Researcher: The target is PTS system fructose-like EIIB component 1 from Eubacteriales, possibly a single domain of it, and the binder is a nanobody.

Target sequence: MNKNIVAICENEASAKSLQQAALELGFNVKYEVQAKSAIKNELSEKDINEAAIVLFVISYDVEDIEKIERFIDREYYEVEPQYVINDAKAVLKEISSELN

Starting nanobody: DVQLVESGGGLVQPGGSLRLSCAASGFTFSDYDMGWFRQAPGKEREFIGAISGSYGIKYYAISERGRFTISRDNSKNTLYLQMNSLRPEDTAVYYCAAMAVGVSGWDIEENYEYWGQGTLVTVSS

The predicted pose of the binder on its target:
């Protein structure tokens, strides 16, 4: 089972919560942070191609994501950052149940 | 009696926007994952996306490039679909549907227990 996740996170807090939960659940997360305009730790094309799950942890519209065309042919999940900050494990468990 | 009633459809020009609503009654809204489907003339009904009742997780089936946004307001028992940058290919009857939380397969039509009657969206100049 491919356990690679790529994420775009609106802030560092949600990114860190996601990474910790992924580690505890046995997932491999690579993330970038976009506070709407600037990209920190930009995901590579290889990272995106290898991922089973694309997850956007944002409160703004997906069409406003910088370089959204990298994901044009990908299904994706979206969740607001507060849900991930509050209980990233629950979010990941629910998403992963859709894979099985 | 469970009811799902879509509204907000109509005629819109290419490039325009519409917001569809789905008013739910007869069940505990937060116990259900909600989905949007559409059926274009002469085509099979297709899944657009879903939003979970548990953690507000949204799932979008394909390549609308973020043109469509699903949201829900549990205090109003209402599901929404915001559609931007509309194209003639978006012309369809749009349906909301409900499935119990905990059931896997948000894109599987047969998992949805309750369906609205649909609202027509026509995108034409």
């Amino acid at each position: 089972m491919n356990k690679n996740i790529v994420a775009i996170c609106e802030n560092e807090a949600s990114a860190k919560s996601l990474q910790q939960a992924a580690l505890e659940l046995g997932f491999n997360v690579k993330y970038e942070v976009q506070a709407k305009s600037a990209i920190k730790n930009e995901l590579s094309e290889k990272d995106i191609n290898e991922a089973a799950i694309v997850l956007f942890v944002i409160s703004y519209d997906v069409e406003d994501i910088e370089k959204i065309e990298r994901f044009i042919d990908r299904e994706y999940y979206e969740v607001e950052p507060q849900y991930v900050i509050n209980d990233a494990k629950a979010v990941l468990k629910e998403i992963s149940s859709e894979l099985n | 009696d469970v009811q799902l009633v879509e509204s907000g459809g109509g005629l819109v020009q290419p490039g325009g926007s519409l917001r569809l609503s789905c008013a739910a009654s007869g069940f505990t809204f937060s116990d259900y994952d909600m989905g949007w489907f559409r059926q274009a003339p002469g085509k099979e009904r297709e899944f657009i996306g879903a939003i979970s009742g548990s953690y507000g997780i949204k799932y979008y089936a394909i390549s609308e490039r973020g043109r469509f946004t699903i949201s829900r307001d549990n205090s109003k028992n209402t599901l929404y679909l915001q559609m931007n940058s509309l194209r003639p290919e978006d012309t369809a009857v749009y349906y909301c549907a409900a499935m119990a939380v905990g059931v896997s397969g948000w894109d599987i039509e047969e998992n949805y227990e309750y369906w609205g009657q649909g609202t027509l969206v026509t995108v034409s100049s």

What does the site look like?

Modeller: It spans a target strand, Tyr76 to Val79, and nearby helices and loops. Hydrophobic side chains such as Tyr83, Val91 and Ile95 lie among acidic ones, including Glu75, Glu78, Glu94 and Glu98. Numbering runs sequentially along each chain, not by an antibody scheme. All structures here are computed, and each binding outcome is predicted from the modelled interface rather than measured.

Researcher: Call the best design so far the parent. What happens on changing the binder's serine 54 to valine, in CDR2?

Modeller: Predicted affinity is about unchanged, so the parent stays. Ser54 only grazes the target's Glu94, and valine makes no lasting contact, so little seems to be lost or gained.

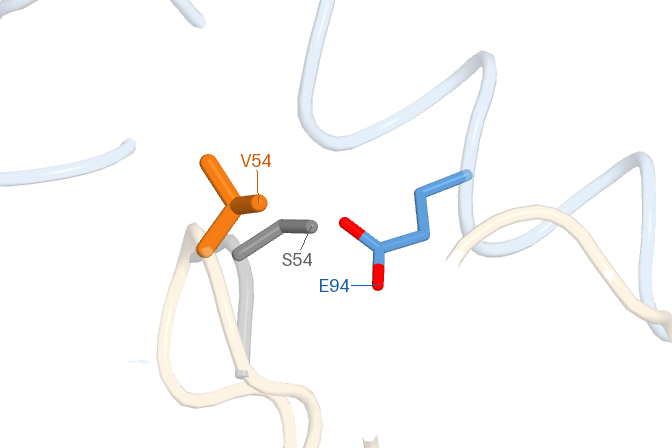
Serine 54 to valine near target Glu94, with the old side chain gray, the new one orange and target residues blue. In every panel, a dashed line is a polar contact in that particular model; some don't hold up in repeat predictions, and the text doesn't count them.

Researcher: And isoleucine 57 to glutamate, in the same loop?

Modeller: That mutant is predicted to bind far worse. Ile57 rests against the target's Tyr77, Val79, Val91, Glu94 and Ile95, whereas the glutamate mutant has no reliable modelled placement. A negative charge probably suits neither this largely hydrophobic patch nor the neighbouring Glu94.

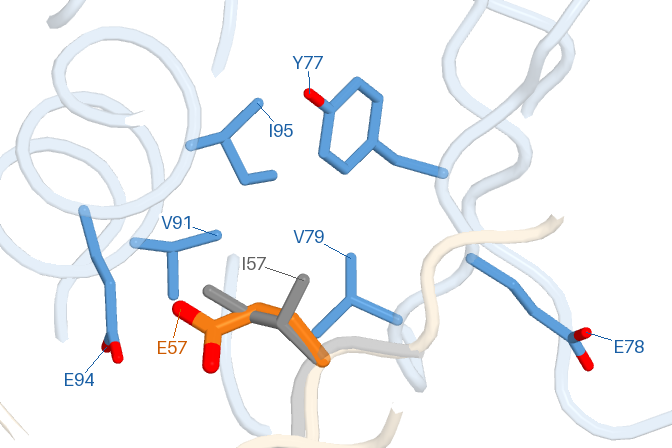
Isoleucine 57 to glutamate, with target Tyr77, Glu78, Val79, Val91, Glu94 and Ile95.

Researcher: What about serine 52 to histidine, also in CDR2?

Modeller: It scores level with the parent and is not kept. Serine hardly reaches the target's Glu94, while histidine lies against it and forms a hydrogen bond. The binder's Tyr55 also meets Glu94, but its Ile57 loses the target's Val79, so the changes may offset each other.

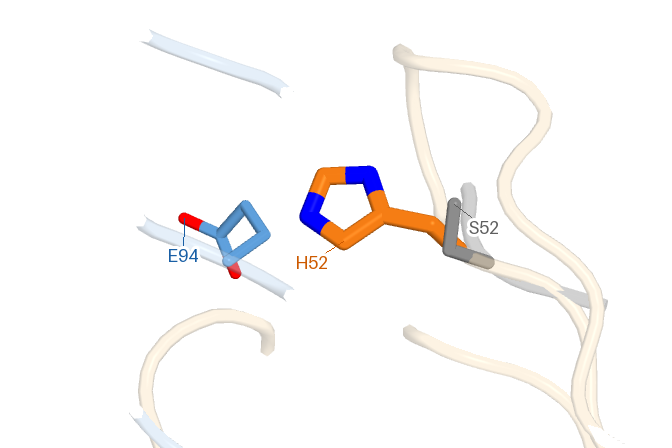
Serine 52 to histidine, beside target Glu94.

Researcher: How does glycine 56 to valine fare?

Modeller: Predicted affinity rises, and this becomes the parent. The CDR2 glycine only brushes the target's Glu78 and Val79, whereas valine settles against its Tyr83. Hydrophobic contact with that ring plausibly explains the gain, even though the binder's Ile57 loses touch with the target's Tyr77.

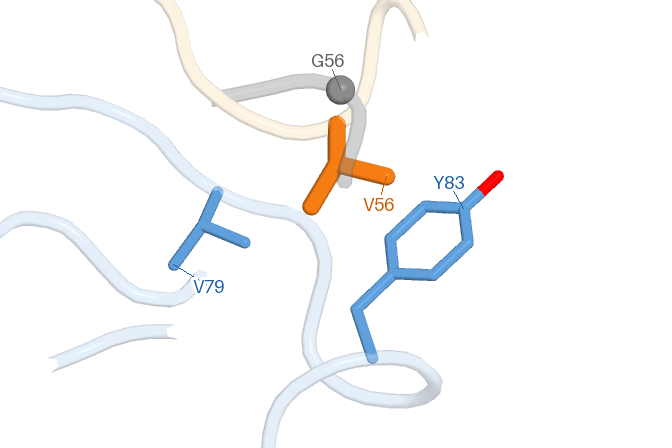
Glycine 56 to valine, with target Val79 and Tyr83.

Researcher: With Val56 in place, what does serine 52 to tyrosine do?

Modeller: The modelled interaction gets much weaker. Tyrosine trades serine's marginal contact with the target's Glu94 for one with its Tyr77, which alone does not explain the drop. Since histidine is tolerated in the starting design, the larger tyrosine may exceed the room available.

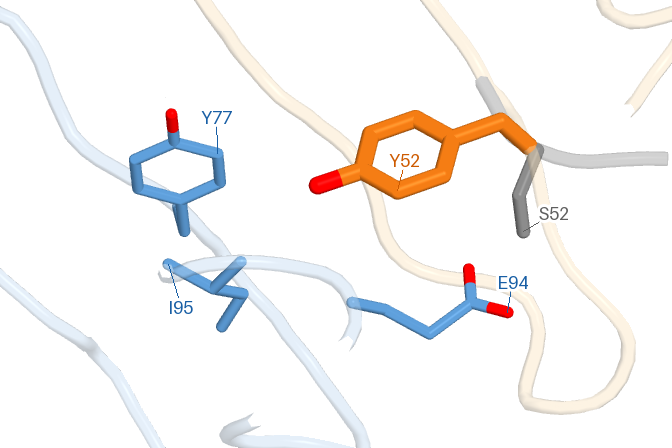
Serine 52 to tyrosine, with target Tyr77, Glu94 and Ile95.

Researcher: And tyrosine 59 to threonine, further along CDR2?

Modeller: Predicted affinity falls sharply. Tyr59 hydrogen-bonds to the target's Glu75 and lies against both Glu75 and Tyr77. Threonine keeps Tyr77 and bonds to the target's Tyr76 backbone, but loses Glu75. The binder's Tyr60 also loses its backbone bond to Tyr76, and its Lys58 no longer leans on Glu78.

The shorter side chain seems to unsettle the pairing with the target strand. New hydrogen bonds from the binder's Ser52 and Ser54 to Glu94 do not compensate, nor does its Ile57 regaining Tyr77.

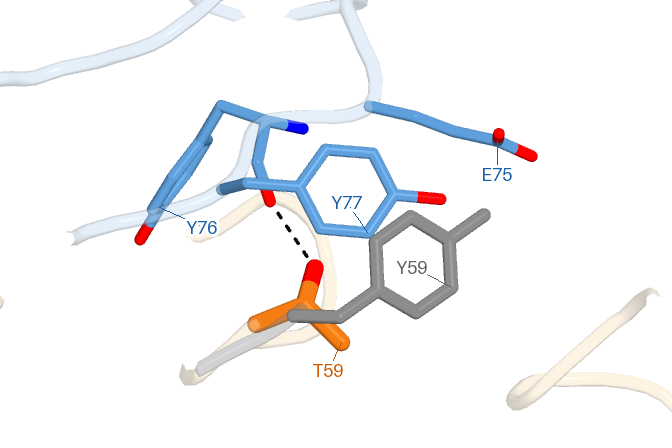
Tyrosine 59 to threonine, with target Glu75, Tyr76 and Tyr77.

Researcher: What comes of isoleucine 57 to tyrosine?

Modeller: This mutant scores far below the parent. Isoleucine here contacts the target's Val91, Glu94 and Ile95; tyrosine keeps the first two and reaches Val79, but gives up Ile95. A flat ring with a polar tip probably fits less well than a branched aliphatic chain. An added hydrogen bond from the binder's Asn84 to the target's Glu63 does not rescue it.

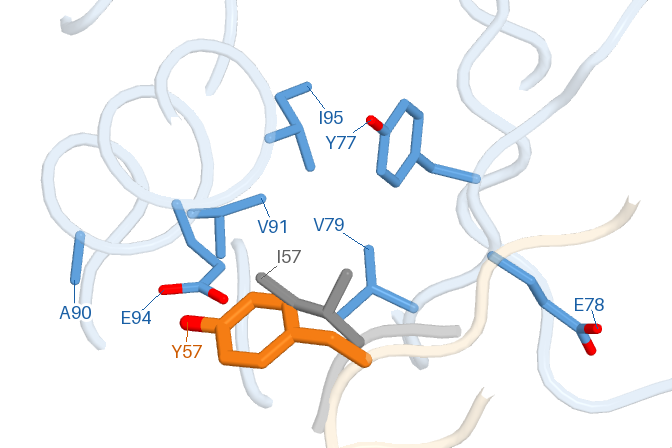
Isoleucine 57 to tyrosine, with target residues including Val79, Val91, Glu94 and Ile95.

Researcher: How about tyrosine 59 to asparagine?

Modeller: It is predicted to bind worse. Asparagine preserves the hydrogen bond to the target's Glu75 and the contacts with Glu75 and Tyr77, and adds a bond to the Tyr76 backbone. The contacts do not account for the loss, though a small amide may cover this surface less fully than the ring.

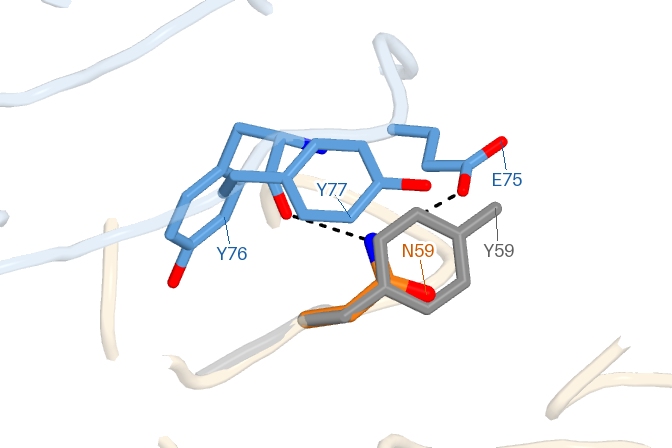
Tyrosine 59 to asparagine, with target Glu75, Tyr76 and Tyr77.

Researcher: In CDR3, what does serine 104 to lysine do?

Modeller: The modelled interaction holds steady, and serine stays. In this parent, serine skims the target's Ser97 and Glu98, while lysine rests on Ser97. Despite the acidic surroundings, the new charge forms no salt bridge.

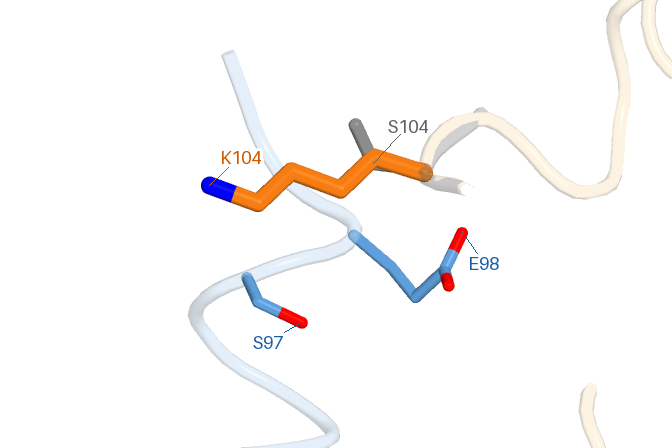
Serine 104 to lysine, near target Ser97 and Glu98.

Researcher: Back in CDR2, what about tyrosine 55 to glycine?

Modeller: The modelled interaction gets stronger, so Gly55 joins Val56 in the parent. Tyrosine has only a glancing contact with the target's Tyr83, and glycine has no persistent one. Direct contacts offer no explanation; perhaps shedding the ring or freeing the backbone lets the loop sit more comfortably.

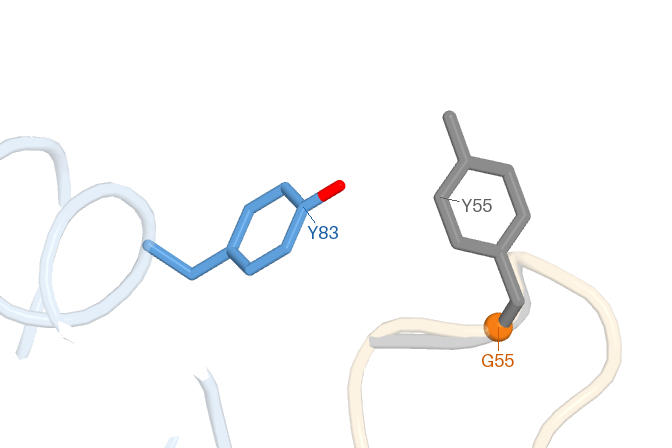
Tyrosine 55 to glycine, near target Tyr83.

Researcher: And valine 56 to glycine, restoring the starting residue?

Modeller: Predicted affinity falls, so valine stays. Its contact with the target's Tyr83 gives way to faint ones with Glu78, Val79, Glu80 and Tyr83. Elsewhere, the binder's Ser63 meets the target's Tyr76, and the binder's Asp33 approaches the similarly charged Glu94. Valine is thus favored with either residue at position 55, which supports a role for the Tyr83 contact.

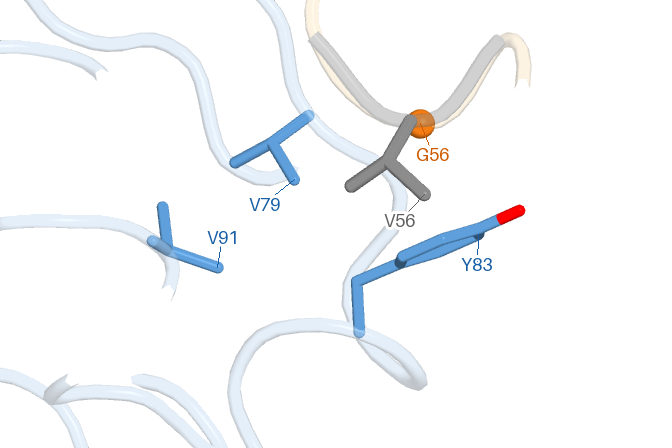
Valine 56 to glycine, with target Val79, Tyr83 and Val91.

Researcher: What is the effect of serine 52 to lysine?

Modeller: The mutant is predicted to bind about as well as the parent, which stays. Lysine replaces a faint contact with the target's Glu94 with a salt bridge to its Glu98. The binder's Ser63 gains the target's Tyr76, while its Ile62 loses the target's Asp73. The cost of ordering and desolvating lysine may cancel the attraction.

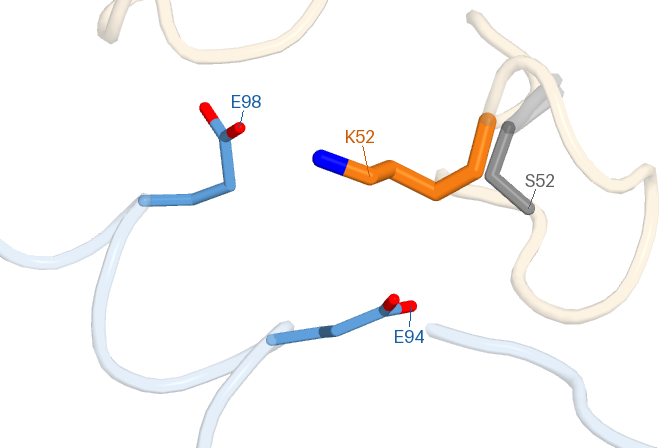
Serine 52 to lysine, with target Glu94 and Glu98.

Researcher: And tyrosine 59 to tryptophan?

Modeller: Predicted affinity falls a long way. Tryptophan lies against the target's Glu75, Tyr76 and Tyr77 but lacks tyrosine's hydrogen bond to Glu75, and the binder's Ile62 loses the target's Asp73. Threonine and tryptophan both forfeit that bond and suffer more than asparagine, which retains it. I infer that the bond and tyrosine's shape both matter.

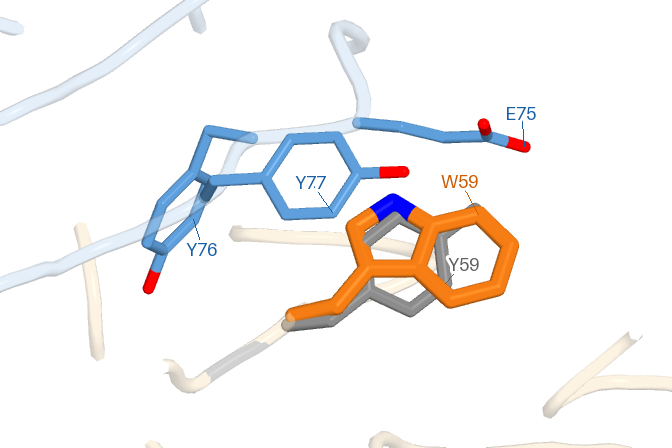
Tyrosine 59 to tryptophan, with target Glu75, Tyr76 and Tyr77.

Researcher: How does valine 103 to threonine fare, in CDR3?

Modeller: It scores about the same as the parent and is not carried forward. Both similarly sized side chains scarcely reach the target's Glu98, so the hydroxyl seems to have little to act on. The binder's Asp33 also comes near the target's Glu94.

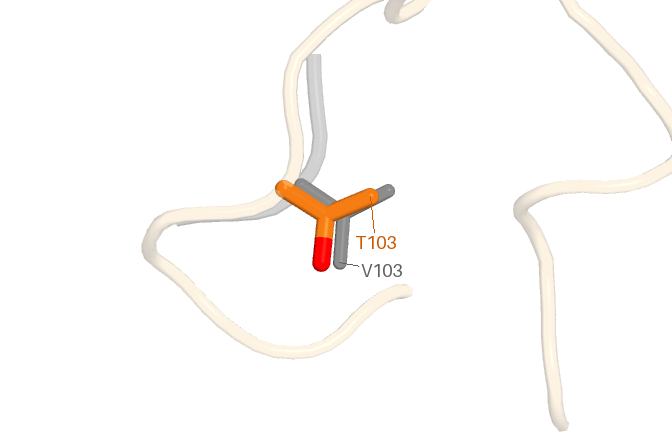
Valine 103 to threonine, with no target residue close enough to be drawn.

Researcher: What about serine 54 to asparagine?

Modeller: This mutant scores above the parent and replaces it. Neither residue makes a stable target contact, and the only new feature, the binder's Asp33 nearing the target's Glu94, should if anything repel. The contacts leave the gain unexplained. Asparagine often suits turns, so it may help shape CDR2 beside Gly55.

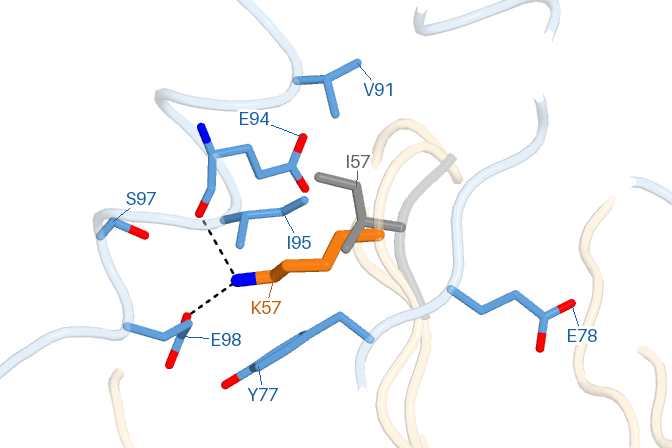
Serine 54 to asparagine, with no target residue close enough to be drawn.

Researcher: And lysine 58 to phenylalanine, in CDR2?

Modeller: The modelled interaction gets weaker, so lysine stays. Both residues lie against the target's Glu78 and share a backbone hydrogen bond with it. The binder's Tyr59 gains the target's Tyr76, while its Arg65 loses the target's Ile68. Removing a positive charge beside an acidic surface may be the cost, although lysine shows no salt bridge.

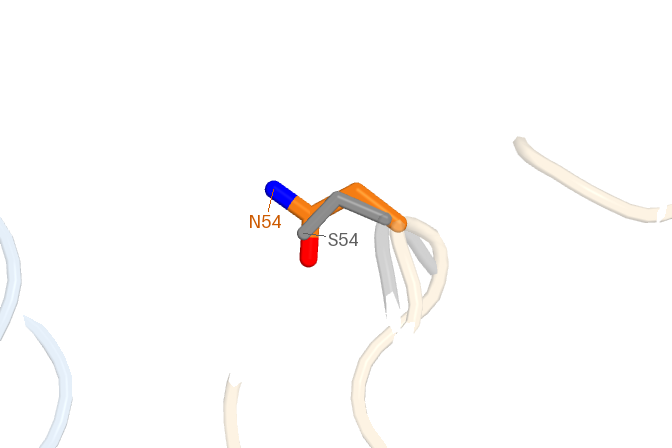
Serine 54 to asparagine, with no target residue close enough to be drawn.



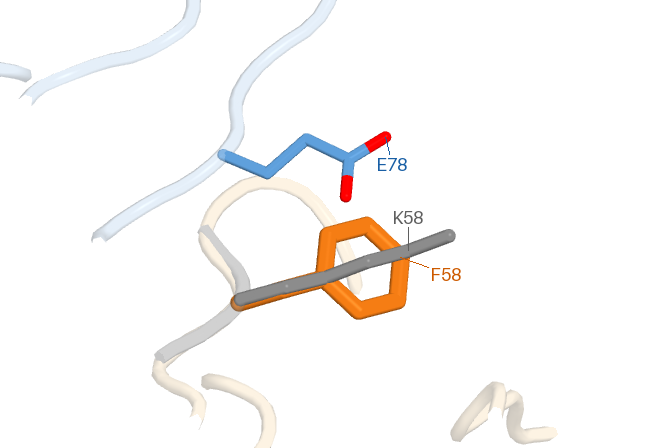
Lysine 58 to phenylalanine, beside target Glu78.

Researcher: Which design is best overall?

Modeller: The one combining serine 54 to asparagine, tyrosine 55 to glycine and glycine 56 to valine. It is predicted to bind far better than the start, and its interface is modelled with confidence.

Its sequence: DVQLVESGGGLVQPGGSLRLSCAASGFTFSDYDMGWFRQAPGKEREFIGAISGNGVIKYYAISERGRFTISRDNSKNTLYLQMNSLRPEDTAVYYCAAMAVGVSGWDIEENYEYWGQGTLVTVSS

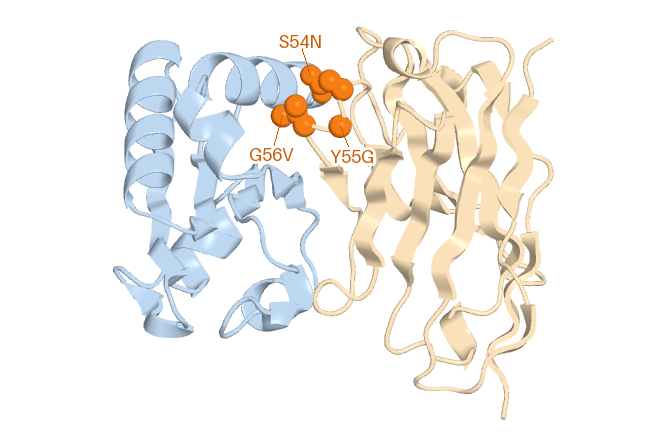
The whole final complex, with the target pale blue, the binder pale orange and side chains that differ from the start as orange spheres.

Researcher: What does this target want from a binder?

Modeller: The predictions favor a binder whose Lys58 and Tyr60 backbones pair with the target strand at Glu78 and Tyr76. Around that pairing, binder position 56 wants a compact hydrophobic side chain against the target's Tyr83, position 57 wants isoleucine against its Val91, Glu94 and Ile95, and position 59 wants tyrosine, covering Tyr77 and hydrogen-bonding to Glu75. Asparagine at 54 and glycine at 55 appear to help indirectly. In CDR3, Ser104, Gly105 and Trp106 add hydrogen bonds to the target's Ser97 and Glu98.

The predictions argue against a charge or tyrosine at binder position 57, tyrosine at 52, phenylalanine at 58, and threonine, asparagine or tryptophan at 59. Although the site is acidic, an extra hydrogen bond or salt bridge to a glutamate does not by itself raise predicted affinity.